# Designing a Minibinder for the Exposed Strand of a Bacterial Adenine Phosphoribosyltransferase

Our target was adenine phosphoribosyltransferase from a bacterium, an enzyme that makes AMP from adenine. The chosen site posed a mixed chemical problem. A strand running from Ile23 to Asp27 offered backbone groups for pairing, with greasy and charged side chains alternating nearby. To one side stood a loop with Glu99 and Tyr100; to the other, a corner built from Phe18 and Pro19. A binder had to satisfy all of these at once.

Target sequence: MNLLKEKIDQTIENIPDFPSEGIQYKDISPLFLDPVLSREIIQGFTEKAKGKVDLVCGIESRGFLYGVQIAHELNIPFVMIRKAGKLPPPIVAQTYELEYGSATIELKENVIQPGMRVMIHDDVLATGGTAEAAAWLVEKCGGVVTQFSFIAALNYLEGEKKLKSFTEDIVCLTSY

The starting minibinder met the strand with a strand of its own, flanked by helices.

Starting binder sequence: SREKREETLRAISKLRHDFDLVFIAKDGRLVTAEEFAEGPLKNLVIIGDSPDDAEEFAKRIEAVLAQ

Modelled complex:
Amino acid sequence: MNLLKEKIDQTIENIPDFPSEGIQYKDISPLFLDPVLSREIIQGFTEKAKGKVDLVCGIESRGFLYGVQIAHELNIPFVMIRKAGKLPPPIVAQTYELEYGSATIELKENVIQPGMRVMIHDDVLATGGTAEAAAWLVEKCGGVVTQFSFIAALNYLEGEKKLKSFTEDIVCLTSY
Amino acid sequence: SREKREETLRAISKLRHDFDLVFIAKDGRLVTAEEFAEGPLKNLVIIGDSPDDAEEFAKRIEAVLAQ
């Protein structure tokens, strides 16, 4: 895991003064250009998911990229959690608060069976708000959230606190 | 005006959500919609998978603030 963290951190591109002066842009897309590192990333997630997970939900849209690979490496289904209006009915929806206003995410009805153990996956754990909403959505469908997984956590924001009410099993491969 | 400021903050919140970009200050804290509204945006980190989206977001924020 320490070697994997180092490889991830070295591969994420830091672009100074982009899109404008005083901003540092961290581009995660180079991870996807490296098939060897991507395979190691998938293995890092699947090693921690074996025996615990029946289905992977990826959060739109960056949670889809490794989420589907994790699911298929484990030989289990992958399900998209999408922003409102992206999935054809019938759907199950969950609304959650933003700093100003609200947002709604959706799952297709009947793709999660009651009692299924679910991994919720996304690229970055920030405040945990979106992942928490995804967990409420999974529970609404009768699933049990047994794991969260992220490429990176933003430690200062302490997003894990929101998620620990669902499970203690929160996987982050690197942090900033 | 108070009503225009609130409309601006809602627009900023919606844009941050729609672009799936994570915006943090260099000290690690989340940048608030009020900080965006007060511009200029400096000393922050953006995490994403498409630099073109970061540029488009910057254009959209400028348009919101110009209103």

Everything here, structures and outcomes alike, was computed, not measured: "better" means that a model predicting the complex was more confident in the interface. Each mutant was compared with the reference, the best design so far.

## The first helix and the Tyr100 loop

The first mutant carried phenylalanine in place of Leu9, in the first helix, and serine in place of Arg29, in a loop. Computed binding went down sharply, and the reference stayed as it was. In the reference, the binder's Leu9 packed against the target's Tyr100, and its Arg29 lay against Tyr156. The mutant gave no reliable placement, so its new contacts could not be read. Phenylalanine may have been too bulky beside Tyr100, but the changes came together and the blame cannot be assigned.

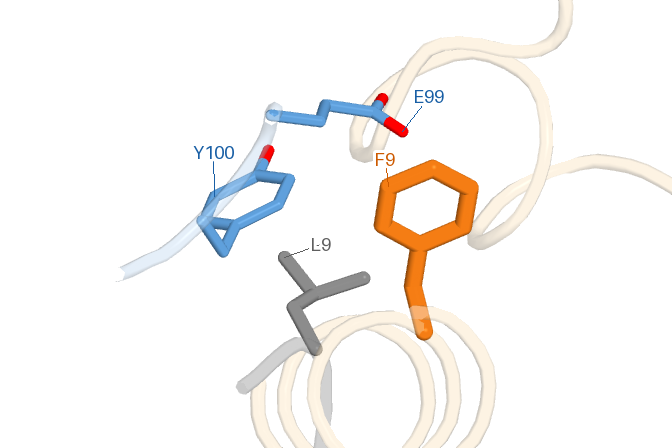
Phenylalanine in place of Leu9, laid onto the earlier design's pose near the target's Glu99 and Tyr100, with the old side chain gray, the new one orange and the target blue. The close-ups each come from a single predicted structure, whose polar contacts are dashed; a bond that most other predictions lack is treated as absent in the text.

Next came glutamate in place of Ser13, one helical turn further along. Predicted affinity was essentially unchanged, so the reference was kept. Ser13 had touched Tyr100 and hydrogen-bonded through its side chain to that residue's backbone. Glu13 bonded to the backbone of Glu99 instead and spread over Leu98, Glu99 and Tyr100. Its wider contact was probably offset by having its negative charge close to that of Glu99.

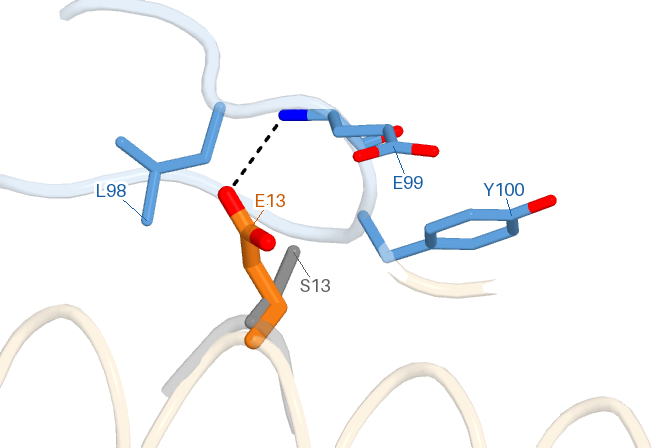
Glutamate in place of Ser13, with the target's Leu98, Glu99 and Tyr100.

## The turn and the pairing strand

The following mutant had histidine in place of Phe19, at the end of the first helix, and aspartate in place of Val22, in the loop beyond it. Computed binding went up, and this mutant became the reference. Phe19 had made no lasting contact with the target; His19 grazed Arg62. Val22 had only brushed Arg62, Ala126 and Leu154, whereas Asp22 settled against Ala126. Nearby, the binder's Leu30 gained contact with Thr127 and Ile47 with Val124, while Arg29 lost Tyr156 and Val45 lost Gln24. Hydrophobic side chains with so little to hold were perhaps cheap to replace with polar ones, though the two changes were never separated.

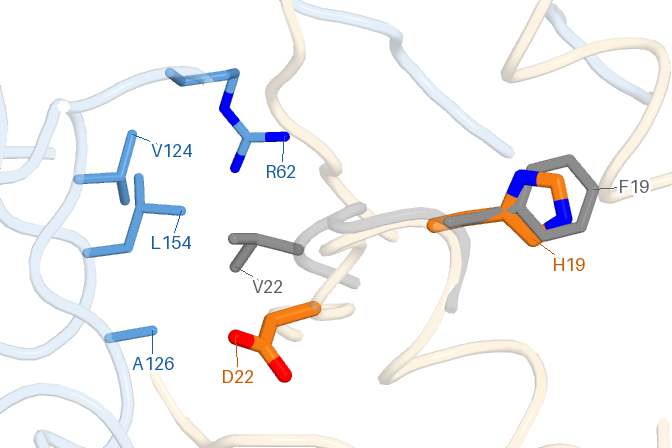
Histidine in place of Phe19 and aspartate in place of Val22, with the target's Arg62, Val124, Ala126 and Leu154.

Valine in place of Leu44 was then tried at the start of the binder's strand. Predicted affinity was much higher, and valine was carried forward. The backbone pairing with the target's Gly22 and Gln24 survived, but the side chain's packing on Ile23 disappeared. The contacts therefore do not explain the gain. One possible reason is that valine, branched close to the backbone, favors the extended shape of a strand.

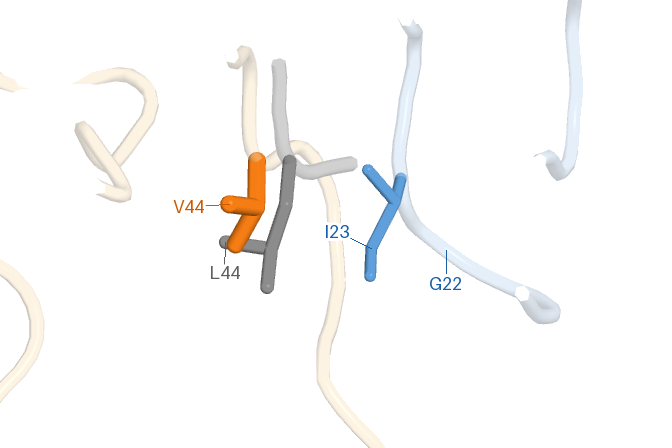
Valine in place of Leu44, with the target's Gly22 and Ile23.

## The second helix, its loop and the strand's center

Another mutant put isoleucine in place of Glu34, in the second helix, and isoleucine in place of Leu41, in the loop before the strand. It fared far worse in computed binding, and the reference stood. Glu34 had lightly touched the target's Glu99 and Tyr100, while Leu41 had packed on Ile23. With no trustworthy pose for the mutant, neither replacement could be examined. Losing a charged side chain or reshaping a greasy one might each have mattered; this pair could not say which.

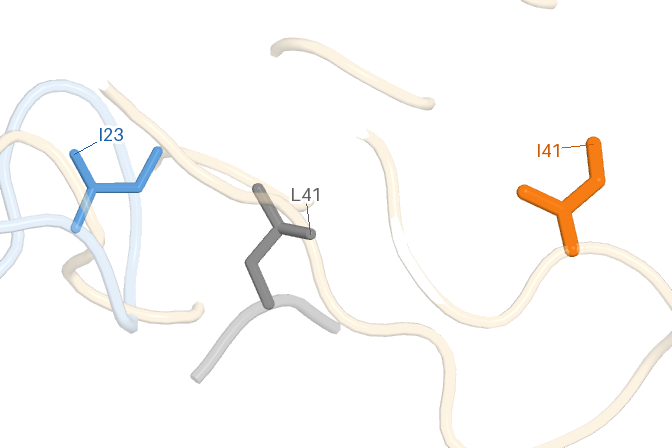
Isoleucine in place of Leu41, laid onto the earlier design's pose beside the target's Ile23.

In the strand itself, leucine took the place of Ile47 and serine the place of Gly48. Down went computed binding, by a large margin, and neither change was kept. Ile47 had nestled among the target's Lys26, Val124, Leu154 and Tyr176. Gly48 had paired through its backbone with Lys26 and Ile28. Again the model could not settle on a placement. Serine's added bulk may have disturbed a tight strand, but leucine's different shape is an equally open suspect.

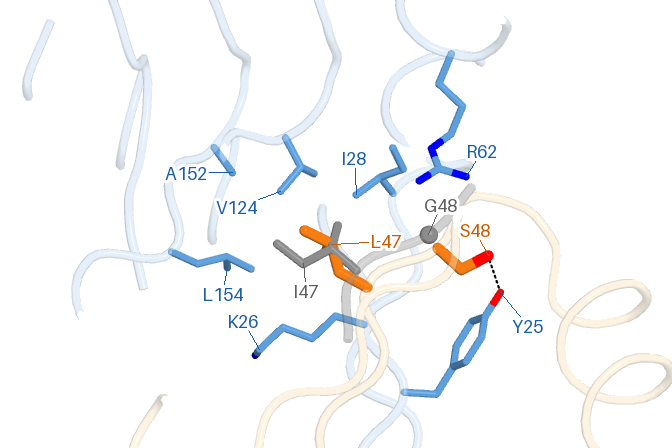
Leucine in place of Ile47 and serine in place of Gly48, with target residues including Lys26, Ile28, Val124 and Leu154.

## Around the helices again

The next mutant had aspartate in place of His17, in the first helix. Predicted affinity held level, so the reference did not change. His17 had packed on the target's Leu98 and Ala103. Asp17 kept Leu98, gave up Ala103, and gained contact and a hydrogen bond with Tyr96, while its backbone bonded to Lys83. New polar contacts plausibly made up for the lost packing.

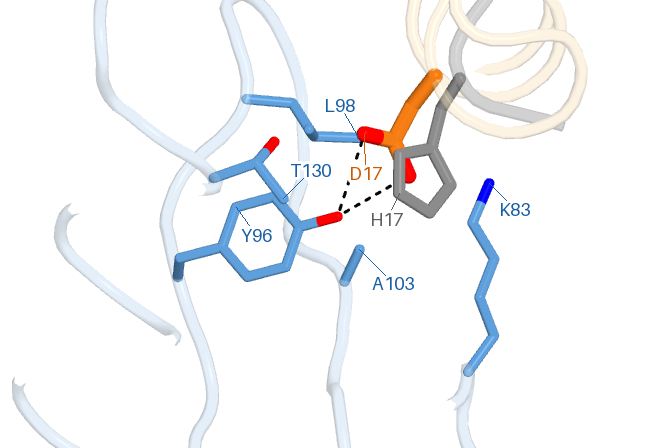
Aspartate in place of His17, with the target's Lys83, Tyr96, Leu98 and Ala103.

Position 34 returned alone, with leucine in place of Glu34. Computed binding was far lower, and glutamate remained. The original side chain had made only light contact with Glu99 and Tyr100, and the mutant yielded no dependable pose to compare. A greasy side chain seems ill suited to this polar spot. That makes isoleucine at 34 a plausible contributor to the earlier failure, without clearing isoleucine at 41.

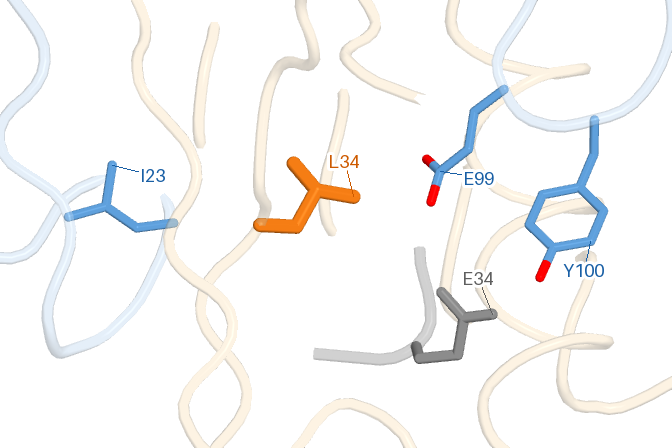
Leucine in place of Glu34, laid onto the earlier design's pose near the target's Glu99 and Tyr100.

Position 41 also got its own test: valine in place of Leu41. Predicted affinity was lower, and leucine stayed in the reference. Leu41 had packed on the target's Ile23; Val41 merely skimmed Ile23 and Glu21. The salt bridge between the binder's Asp20 and the target's Lys83 was lost as well. The shorter side chain probably filled the space beside Ile23 less well.

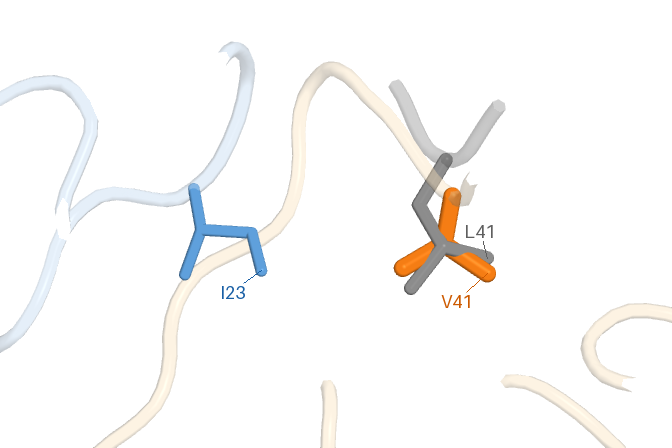
Valine in place of Leu41, with the target's Ile23.

Glutamine in place of Ala33, at the second helix, was the next mutant. It came out far worse in computed binding and was dropped. Gln33 kept the backbone hydrogen bond to Glu99 and the contact with Tyr100, even adding packing on Glu99. Elsewhere, Arg29 regained Tyr156, but the binder's Arg16 lost its salt bridge with Glu99, Phe23 lost Ile23, and the backbone of Gly28 lost Asn155. The larger side chain may have pushed the helix out of a good fit.

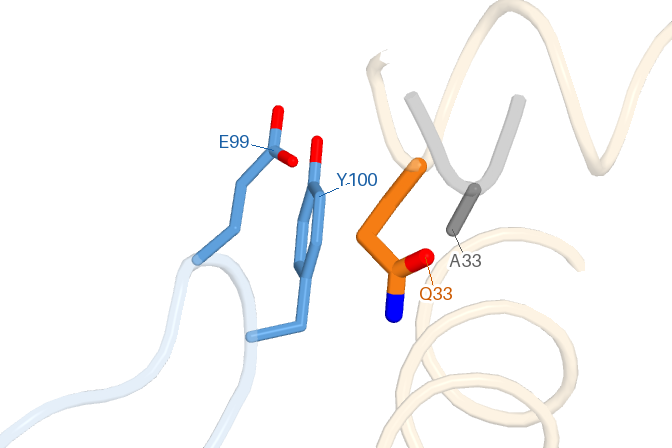
Glutamine in place of Ala33, with the target's Glu99 and Tyr100.

## The third helix and the flanking loops

At the start of the third helix, glutamate was put in place of Pro51. Predicted affinity fell steeply, and proline was retained. Pro51 had rested on the target's Phe18, Tyr25 and Asp27. Glu51 touched Phe18 and Ile15 instead, with its negative charge near that of Asp27. Ile46 gained Pro19 and Ala54 gained Phe18, yet Asp22 lost Ala126, Phe23 lost Ile23, and Gly28 lost its bond to Asn155. Repulsion from Asp27 is a likely part of the cost.

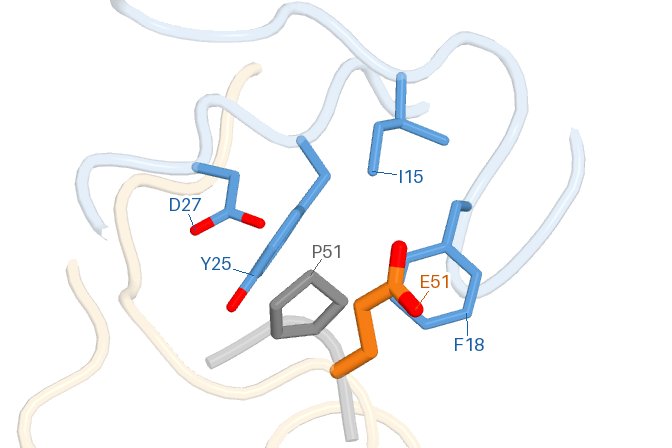
Glutamate in place of Pro51, with the target's Ile15, Phe18, Tyr25 and Asp27.

A paired mutant in the first helix had histidine in place of Arg16 and serine in place of His17. Computed binding went down, leaving the reference intact. Arg16 had formed a salt bridge with Glu99, whereas His16 found no stable partner. Ser17 kept Leu98 but not Ala103. Thr32 picked up Glu99, while Leu41 lost Ile23 and the backbone of Asp49 lost Tyr25. The missing charge pair is a reasonable suspect, though serine's share is unknown.

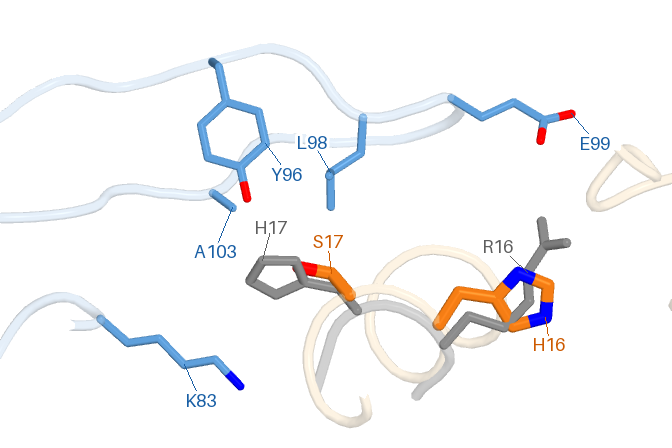
Histidine in place of Arg16 and serine in place of His17, with the target's Leu98, Glu99 and Ala103.

Proline then stood in place of Leu30, in the loop before the second helix. Predicted affinity was higher, and the mutant became the new reference. Pro30 touched the target's Thr127 just as Leu30 had, and the neighboring Ile24 gained Ala126. These contacts account for little of the improvement; proline's stiffness may have helped hold the loop in shape.

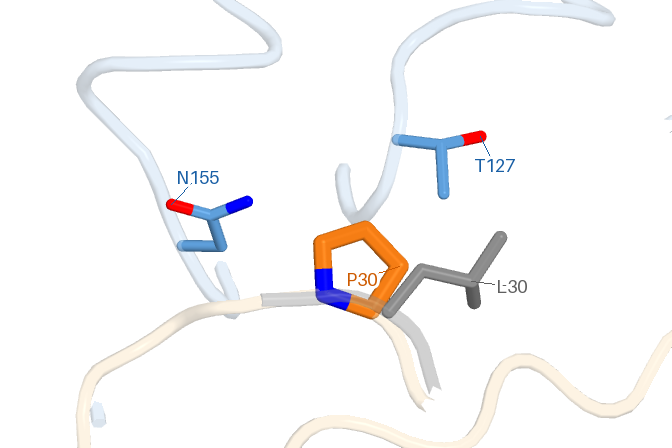
Proline in place of Leu30, with the target's Thr127 and Asn155.

Asparagine in place of Phe23 altered the loop after the first helix. The result was a large drop in computed binding, and phenylalanine stayed. The binder's Phe23 had packed on the target's Ile23; Asn23 met Val124 instead, and Ile24 lost Ala126. A polar side chain was probably a poor substitute for an aromatic one against greasy neighbors.

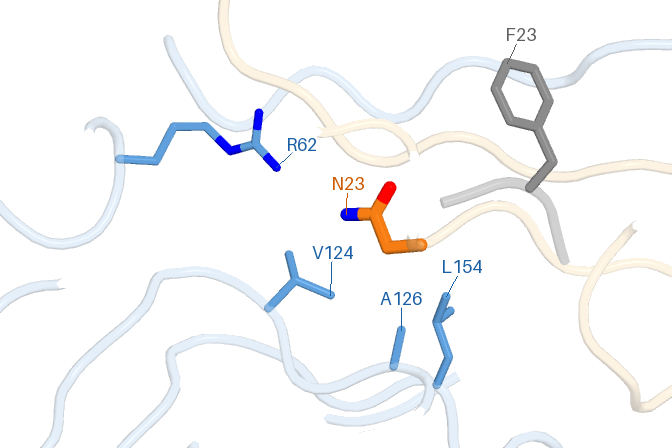
Asparagine in place of Phe23, with the old binder laid onto the new pose near the target's Arg62, Val124, Ala126 and Leu154.

Tryptophan in place of Glu55 brought a large aromatic into the third helix. Predicted affinity was much lower, so glutamate was kept. Both side chains packed on the target's Phe18, and no other contact change stood out. The contacts leave this result unexplained.

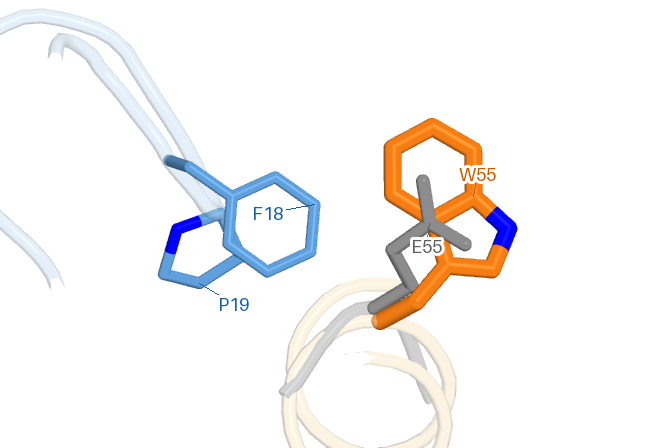
Tryptophan in place of Glu55, with the target's Phe18 and Pro19.

## The assembled interface

The best design overall was the reference carrying His19, Asp22, Pro30 and Val44. Its computed binding was far above that of the starting minibinder.

Final binder sequence: SREKREETLRAISKLRHDHDLDFIAKDGRPVTAEEFAEGPLKNVVIIGDSPDDAEEFAKRIEAVLAQ

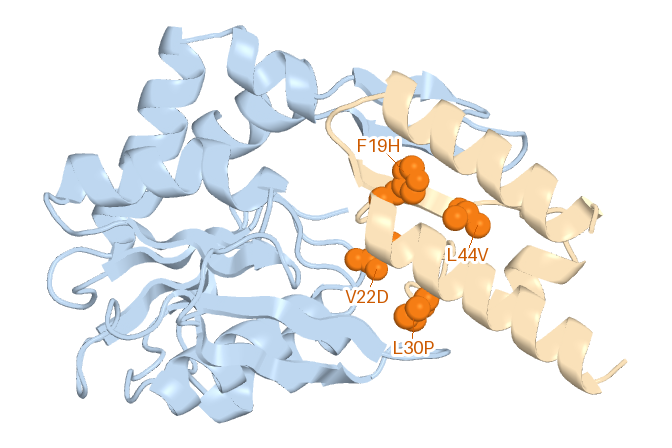
The whole final complex, with the target pale blue, the binder pale orange and the side chains that differ from the start shown as orange spheres.

## What this target wants from a binder

The predictions favor a binder strand, residues 43 to 48, that pairs by its backbone with the target from Gly22 to Ile28. Valine suits position 44. Ile47 and Gly48 are best left alone, since changing them together was costly.

Beside that strand, the target's Ile23 wants hydrophobic partners: phenylalanine at 23 and leucine, rather than valine, at 41. Near Glu99 and Tyr100, the predictions favor small Ala33 and acidic Glu34, with leucine at 34 clearly disfavored. Arg16 offers a sensible charge partner for Glu99, and Leu9 a greasy one for Tyr100, though both were tested only in pairs. Positions 13 and 17 are more forgiving: each accepted an acid without predicted gain or loss.

At the Phe18 corner, keep Pro51 and Glu55, avoiding negative charge near Asp27 and a bulky aromatic at 55. In the loops, proline at 30 is favored, as are His19 and Asp22 as a pair. The broader lesson is to match greasy with greasy and charge with opposite charge, and to remember that a contact can persist while the predicted binding collapses.